Q: The target is the protein RibT: MLIRYKKSFEKIAMGLLSFMPNEKDLKQLQQTIKDYETDTDRQLFLWKEDEDIVGAIGVEKKDSEVEIRHISVNPSHRHQGIGKQMMDALKHLFKTQVLVPNELTQSFFERCQGQQDQDISYNN

The starting antibody Fv, with heavy (HC) and light (LC) chains each numbered sequentially: VH: EVQLVESGGGLVQPGGSLRLSCAASGFTFSKWAMNWVRQAPGKGLEWVGQIYSKALGGTTHYAESVKGRFTISRDDSKNSLYLQMNSLKTEDTAVYYCARLGTFLDDLDYWGQGTTVTVSS VL: DIVMTQTPLSLSVTPGQPASISCKSSQSVSYFEDFTFLNWVLQKPGQSPQRLIYEADERASGVPDRFSGSGSGTDFTLKISRVEAEDVGVYYCMQSYKGYTFGQGTKLEIK

The predicted pose of the binder on its target:
């Protein structure tokens, strides 16, 4: 299930973010976490399976678009659809916003895309 | 500063039609979902419907009480939201508000001043 | 069809005293455990509605810290620690999880 990042999850979150191409330096990881903690336009979410945190997805809110800046799944839990599940959960939280990738998340985003632009709807 | 200003309210007979407008300013209107909410005299708030941005297909949703009679549209070039009301009933008498849908968890973050619709013989 | 039930429907409070408003939903308005689609709206006399609380417990900009929201699942509470004259009006809870439905409103008056 998707949960909010909290300071108590800092070490696990840094571990998950370190799988991103641009997040290999400890100082950069610390700054990235700091940005998610302090910037009201940036939010970090984690994916919990049972008692394990195995995925991370981070966004930046830009007016009416939500940019996916980070997306990562623990190698031990890959190929189980967790990336798509995180994307579907985000679509539910940001129902009225267009989700967009950046250069670093483009490939993952495209693999997670089905024809899902109409999955979230109100029956009213 | 976000501003929403409704207009077009008035007196109309049952079975008649009326078109409400909401003029938006202070934000990039074309990128935001918009709502109509109404309040009958002496009563509480009732959601009427919404319209998504064109980027999300311009999809509309309606409360069951107005479905088939009311149509929500937008003109992004004019920063305007519309509510076309047909086959009006006396129970449609209310103050009509436009409201902007927030980006996270769908709160209604800004409201207009309202415009009054009276449906009476 | 998520029904929102507020209690009380009317509340008369001596200035400086606390006030508490209950809102109950007919089903959960949380997506997973951590994301709650529950909002509070205030309509002051002669004014349009304005956002007060979102995400069950987050105060909107400009809302004094004497207002607090709490709750989860189906049971939610709005508290005012010390009621002031400017707090008069009608308070609505609203769910945004499946469609949009408002509670009946709670009218707060100064005694």
């Amino acid at each position: 299930m998707l949960i909010r990042y909290k300071k108590s999850f800092e070490k696990i979150a840094m571990g998950l973010l370190s799988f991103m191409p641009n997040e290999k330096d400890l100082k950069q990881l610390q700054q990235t976490i700091k940005d998610y903690e302090t910037d009201t336009d940036r939010q970090l979410f984690l994916w919990k399976e049972d008692e394990d945190i195995v995925g991370a997805i981070g966004v930046e809110k830009k007016d009416s678009e939500v940019e996916i800046r980070h997306i990562s799944v623990n190698p031990s839990h890959r190929h189980q659809g967790i990336g798509k599940q995180m994307m579907d959960a985000l679509k539910h939280l940001f129902k009225t916003q267009v989700l967009v990738p950046n250069e670093l998340t483009q490939s993952f985003f495209e693999r997670c895309q089905g024809q899902q632009d109409q999955d979230i709807s109100y029956n009213n | 500063e976000v501003q929403l200003v409704e207009s077009g309210g008035g007196l109309v007979q049952p079975g008649g039609s009326l078109r409400l407008s909401c003029a938006a300013s202070g934000f990039t209107f074309s990128k935001w979902a918009m709502n109509w909410v109404r309040q009958a005299p002496g009563k509480g708030l009732e959601w009427v419907g919404q319209i998504y941005s064109k980027a999300l297909g311009g999809t509309t949703h309606y409360a069951e009480s107005v479905k088939g009679r009311f149509t929500i549209s937008r003109d992004d070039s004019k920063n305007s939201l519309y509510l076309q009301m047909n086959s009006l009933k006396t129970e449609d008498t209310a103050v009509y508000y436009c409201a902007r849908l927030g980006t996270f968890l769908d709160d209604l973050d800004y409201w207009g001043q309202g415009t009054t619709v009276t449906v009476s013989s | 069809d998520i029904v929102m039930t507020q209690t009380p429907l009317s509340l008369s409070v001596t200035p400086g005293q606390p006030a508490s408003i209950s809102c109950k939903s007919s089903q959960s308005v949380s997506y997973f455990e951590d994301f709650t689609f529950l909002n509070w709206v205030l309509q002051k006399p002669g004014q349009s509605p304005q956002r007060l609380i979102y995400e069950a417990d987050e105060r909107a900009s400009g809302v004094p810290d004497r207002f607090s929201g709490s709750g989860s699942g189906t049971d939610f509470t709005l508290k005012i620690s010390r009621v002031e004259a400017e707090d008069v009006g009608v308070y609505y809870c609203m769910q945004s999880y499946k469609g949009y439905t408002f509670g009946q409103g709670t009218k707060l008056e100064i005694k």

A: Every structure and binding outcome discussed here is a computational prediction, not a measurement.

Q: What does F to I at HC position 104 do?

A: It is predicted to be harmful. In CDR-H3, the phenylalanine rests against target F45, L93 and F94, whereas isoleucine only grazes target K61. Neighbouring HC L105 also loses its backbone hydrogen bond to target L93. Isoleucine seems to give up packing without offering anything in return.

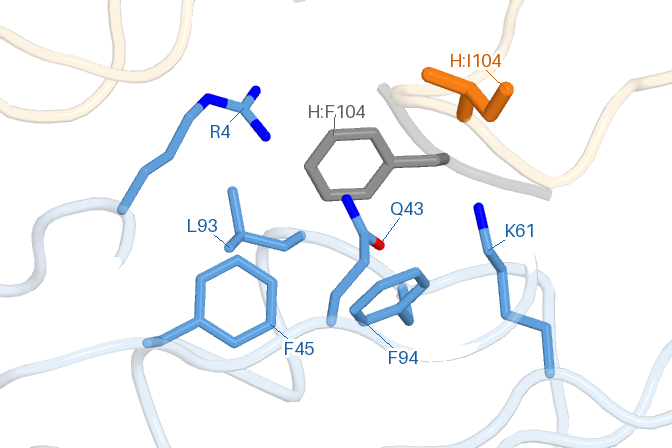
F to I at HC 104, with the old side chain gray, the new one orange, and target residues including F45, K61, L93 and F94 blue. Throughout, dashed lines are the polar contacts of just the one model drawn; the text counts only contacts that most of the models share.

Q: How about T to N at HC 28, A to K at HC 33 and F to Y at LC 32?

A: This variant is predicted to bind much more weakly. HC K33 reaches the backbone of target K95, but hydrogen bonds from HC 28 and HC K31 to target D63 and S64 disappear. HC Y52 leaves target T96, and LC 32 leaves target W47. No one substitution can be blamed.

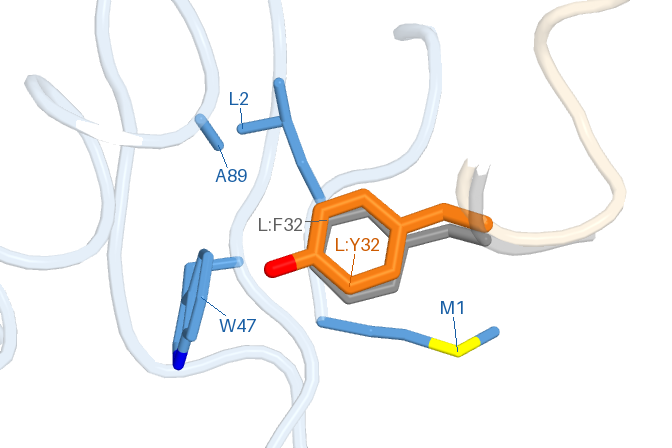
F to Y at LC 32, with target M1, L2, W47 and A89.

Q: And F to M at LC 32?

A: That is predicted to boost binding, and the variant becomes the parent for further substitutions. Methionine keeps this CDR-L1 position's contacts with target M1, L2 and W47 and adds A89. A flexible hydrophobic chain may fit this patch better than a rigid ring.

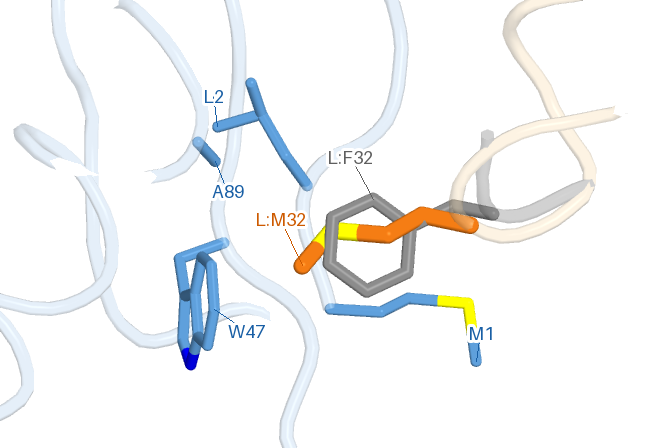
F to M at LC 32, with target M1, L2, W47 and A89.

Q: What happens with L to K at HC 105?

A: It is predicted to diminish binding. Lysine still lies against target L93, but loses leucine's backbone hydrogen bond to it and brings a positive charge near target R4. These costs may outweigh new hydrogen bonds from nearby CDR-H3 residues to target T96 and Q97.

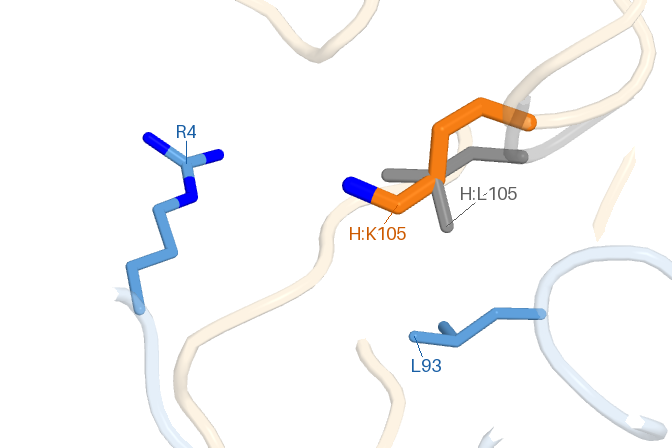
L to K at HC 105, with target R4 and L93.

Q: What about L to K at HC 56 with F to N at HC 104?

A: The pair is predicted to be helpful and is carried forward. In CDR-H2, lysine covers target T96, Q97 and V98 as leucine does. Asparagine trades the ring's packing for a hydrogen bond to target K61, which the HC T103 backbone now bonds to as well. These polar contacts, which isoleucine does not provide, may repay the lost packing, though neither substitution is tested alone.

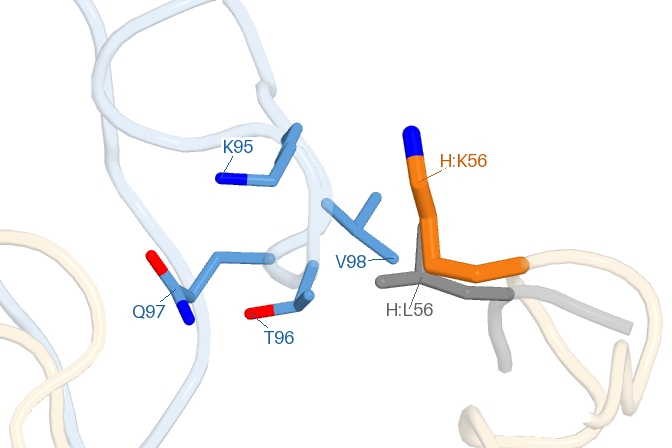
L to K at HC 56, with target K95, T96, Q97 and V98.

Q: And S to T at LC 30?

A: It is predicted to be harmless but no improvement, so the parent stays. Neither side chain makes lasting contact with the target from this CDR-L1 position.

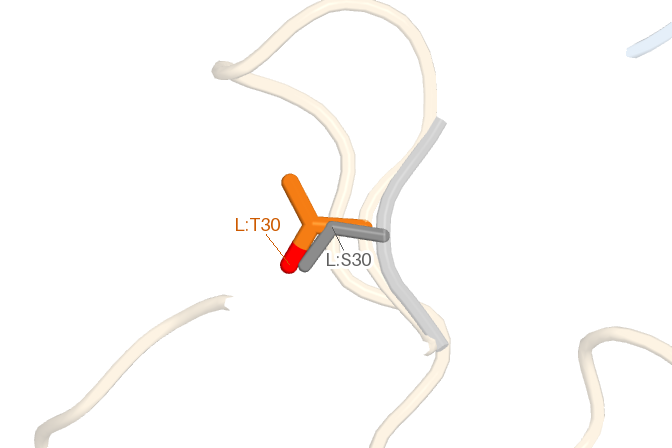
S to T at LC 30, with no target residue near enough to show.

Q: How does W to Q at HC 32 fare?

A: The variant is predicted to bind more weakly. This CDR-H1 tryptophan lies against target D63 and S64 and hydrogen-bonds to D63, while glutamine retains only the S64 contact. The indole probably suits this loop by combining a broad surface with a hydrogen-bond donor.

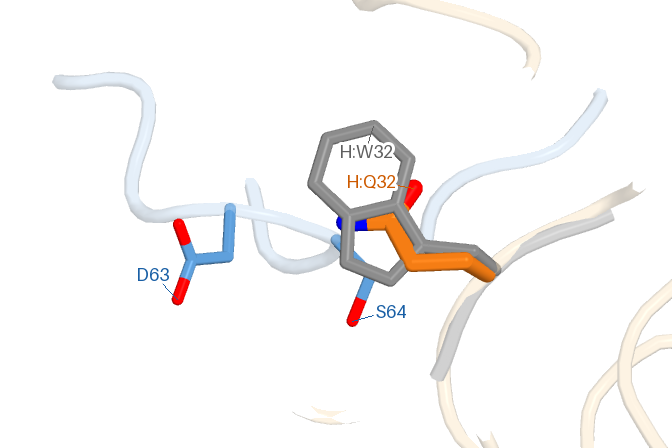
W to Q at HC 32, with target D63 and S64.

Q: What of Y to D at LC 31 with D to W at LC 34?

A: Together they are predicted to be very harmful. LC 31 exchanges packing against target A89, H92 and L93 for a hydrogen bond to H92. Tryptophan touches target I3, K6 and F9 but loses aspartate's hydrogen bonds with R4, and LC M32 slips off target M1 and W47. The new contacts, including a salt bridge from LC E58 to target R4, apparently cannot compensate.

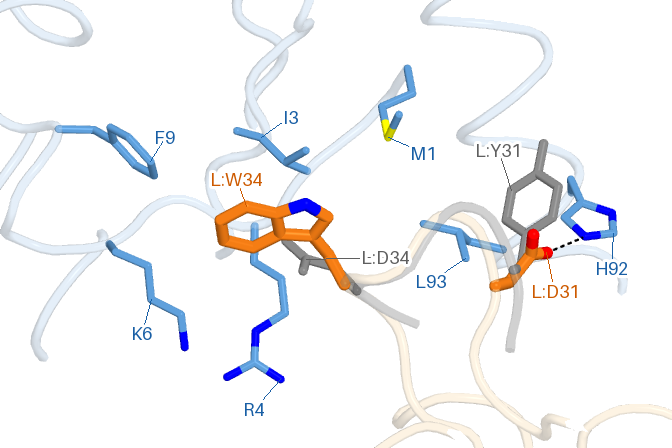
Y to D at LC 31 and D to W at LC 34, with target residues including I3, R4, K6, F9 and H92.

Q: And L to E at HC 105 with S to A at LC 96?

A: These are predicted to diminish binding sharply. Glutamate stays against target L93 and gains a salt bridge with R4. In CDR-L3, alanine loses serine's faint contact with target K95, while LC Y31 leaves target L93. The contacts do not readily explain so large a drop.

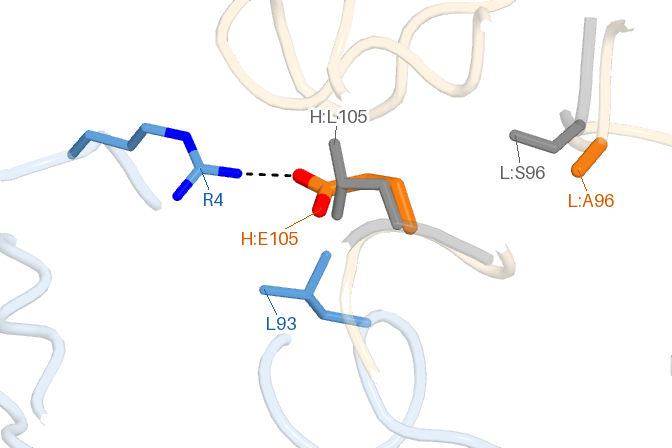
L to E at HC 105 and S to A at LC 96, with target R4 and L93.

Q: What comes of Y to V at LC 31 with F to H at LC 35?

A: The combination is predicted to be harmless, without displacing the parent. Valine gives up most of tyrosine's packing, and the salt bridge from LC E55 to target R4 goes. Histidine, however, keeps phenylalanine's contacts with target I3, F45 and L93 and adds a hydrogen bond to the L2 backbone, which may balance the losses.

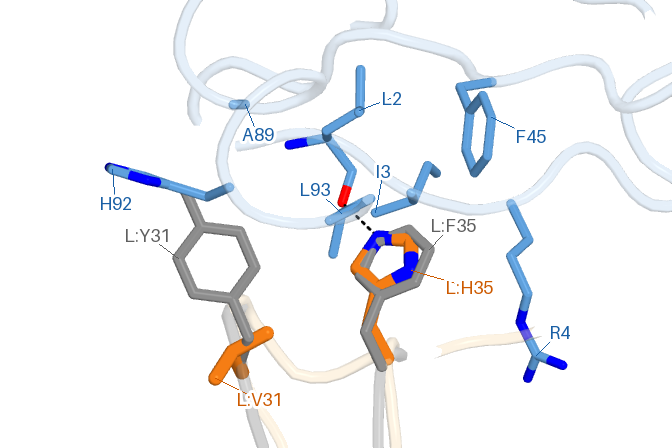
Y to V at LC 31 and F to H at LC 35, with target residues including L2, I3, F45, H92 and L93.

Q: How about K to L at HC 56, L to T at HC 101 and T to N at LC 36?

A: This variant is predicted to bind more tightly and becomes the parent. The restored leucine meets the same target T96, Q97 and V98, HC 101 stays against T96, and LC 36 has no stable target contact before or after. HC A33 regains contact with target T96, but otherwise the contacts say little about the gain.

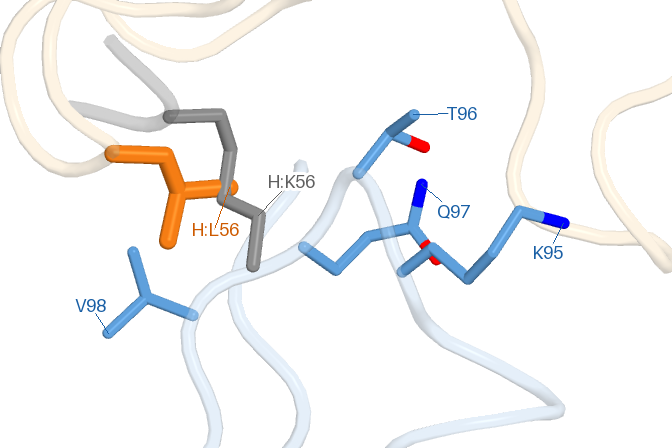
K to L at HC 56, with target K95, T96, Q97 and V98.

Q: And T to S at HC 103 with L to Y at HC 105?

A: Binding is predicted to stay about level, and neither is kept. Serine loses threonine's backbone hydrogen bond to target K61 but bonds to Q97, and tyrosine extends the packing from target L93 to F94. HC K31 gains salt bridges with target D63 and E65, perhaps offset by lost LC bonds to target R4.

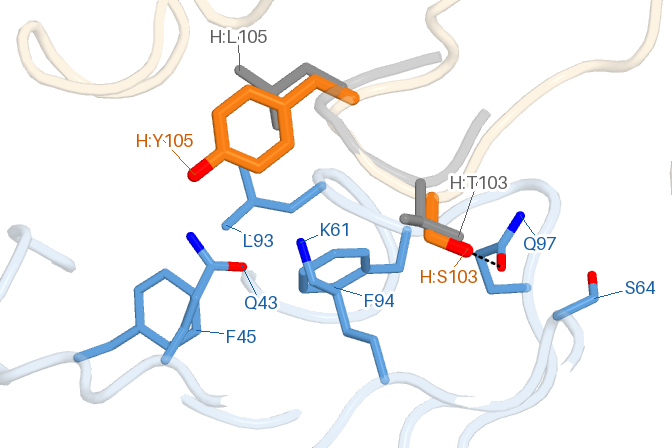
T to S at HC 103 and L to Y at HC 105, with target residues including K61, L93, F94 and Q97.

Q: What about Q to V at HC 50, G to T at HC 102 and T to N at HC 103?

A: They are predicted to be harmless, with no gain to carry forward. Valine loses only a glancing contact with target T96, and HC 102 loses its backbone hydrogen bond to target Q97. Asparagine preserves threonine's contacts and bonds to the target D63 backbone, while HC T28 and HC N104 lose their hydrogen bonds. The polar network seems to tolerate some rearrangement.

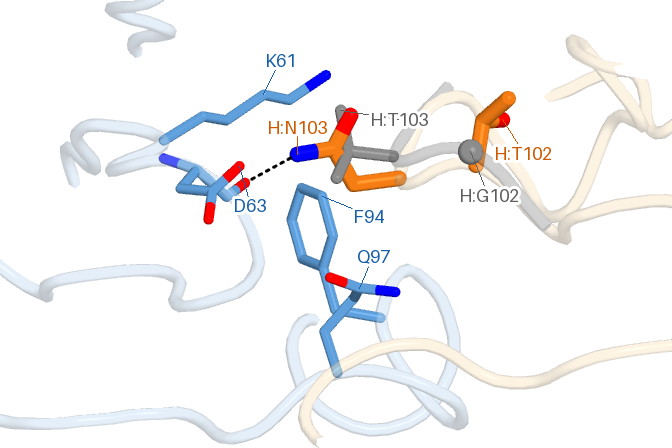
G to T at HC 102 and T to N at HC 103, with target K61, D63, F94 and Q97.

Q: And Q to F at HC 50 alone?

A: It is predicted to make little difference, so glutamine remains. Both side chains merely brush target T96, which suggests a peripheral position.

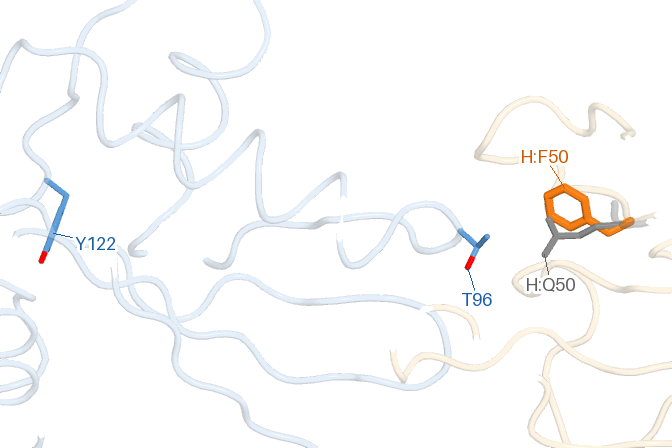
Q to F at HC 50, with target T96 and Y122.

Q: What follows from Q to Y at HC 50, F to V at LC 35 and Y to I at LC 97?

A: The variant is predicted to bind far more weakly. Valine retains target R4 and L93 but misses L2, I3 and F45. Isoleucine loses tyrosine's packing against target H92, and HC 50 loses its marginal contact. The reduced LC packing is a plausible cause, although HC hydrogen bonds to target D63 also vanish.

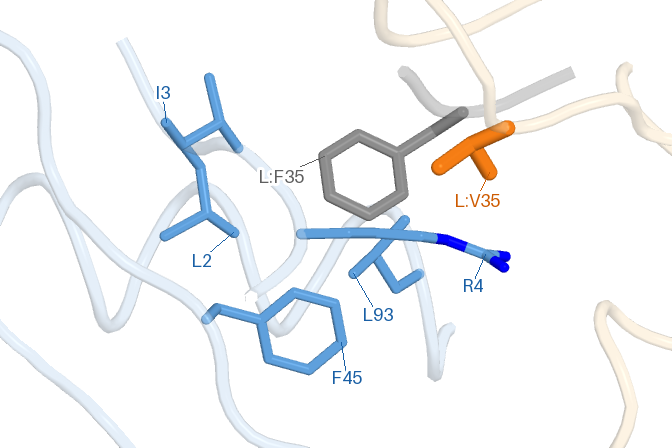
F to V at LC 35, with target L2, I3, R4, F45 and L93.

Q: How about Y to S at LC 31, D to T at LC 34 and F to L at LC 35?

A: This set is predicted to be strongly harmful. Serine loses tyrosine's packing, threonine lacks aspartate's hydrogen bonds with target R4, and leucine reaches only target R4 and L93. The antibody shifts on the target and CDR-H3 sheds contacts too, suggesting that CDR-L1 helps position the whole binder.

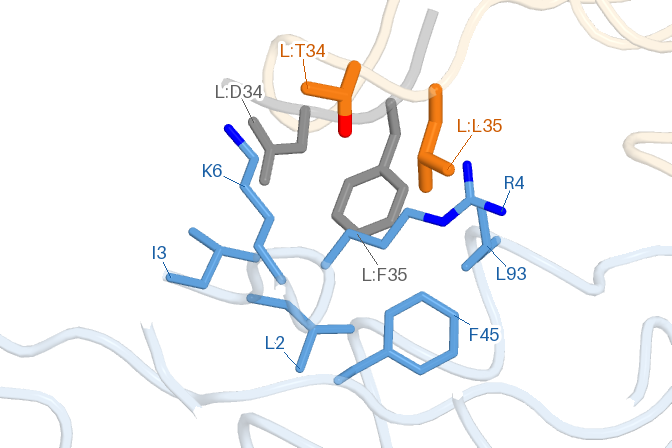
D to T at LC 34 and F to L at LC 35, with target residues including I3, R4, F45 and L93.

Q: And D to H at HC 106 with F to G at LC 35?

A: They are predicted to diminish binding greatly. Histidine touches target K95 and bonds to its backbone, but aspartate's salt bridge is gone. Glycine has no side chain to replace the ring against target L2, I3, R4, F45 and L93. Either loss could matter.

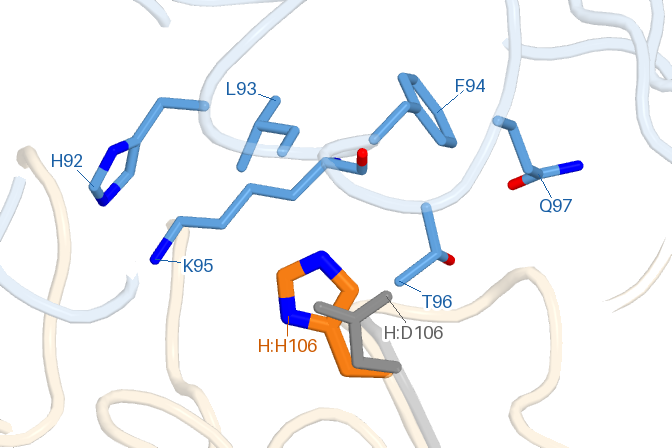
D to H at HC 106, with target residues including F94, K95 and T96.

Q: Which design comes out best overall?

A: The current parent, which is predicted to bind much more tightly than the start, with a confidently modelled interface. It carries F to M at LC 32, T to N at LC 36, L to T at HC 101 and F to N at HC 104, while HC 56 is back to leucine.

Its sequence is: VH: EVQLVESGGGLVQPGGSLRLSCAASGFTFSKWAMNWVRQAPGKGLEWVGQIYSKALGGTTHYAESVKGRFTISRDDSKNSLYLQMNSLKTEDTAVYYCARTGTNLDDLDYWGQGTTVTVSS VL: DIVMTQTPLSLSVTPGQPASISCKSSQSVSYMEDFNFLNWVLQKPGQSPQRLIYEADERASGVPDRFSGSGSGTDFTLKISRVEAEDVGVYYCMQSYKGYTFGQGTKLEIK

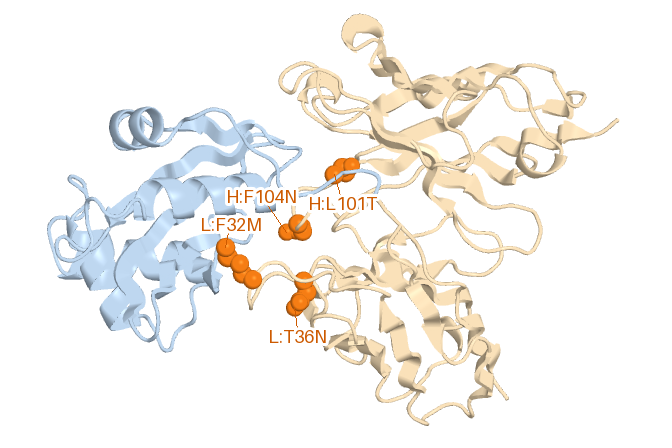
The whole final complex, with the target pale blue, the binder pale orange and side chains that differ from the start as orange spheres.

Q: What does RibT want from a binder?

A: The predictions favor hydrophobic packing from CDR-L1 against the target's N-terminal strand, F45, W47 and L93. Methionine at LC 32 is the only gain traced to a single substitution. LC 35 appears to need a ring, phenylalanine or histidine, and LC 34 an aspartate that bonds with target R4, though both inferences come from combined substitutions.

On the HC side, they favor tryptophan at 32 against target D63 and S64. Less certainly, they favor asparagine at 104 for target K61, uncharged leucine or tyrosine at 105 for target L93, and aspartate at 106 for target K95. LC 30 and HC 50 seem to allow some variation.

The predictions argue against valine, leucine or glycine at LC 35, glutamine at HC 32, isoleucine at HC 104 and probably either charge at HC 105, even one that forms a salt bridge.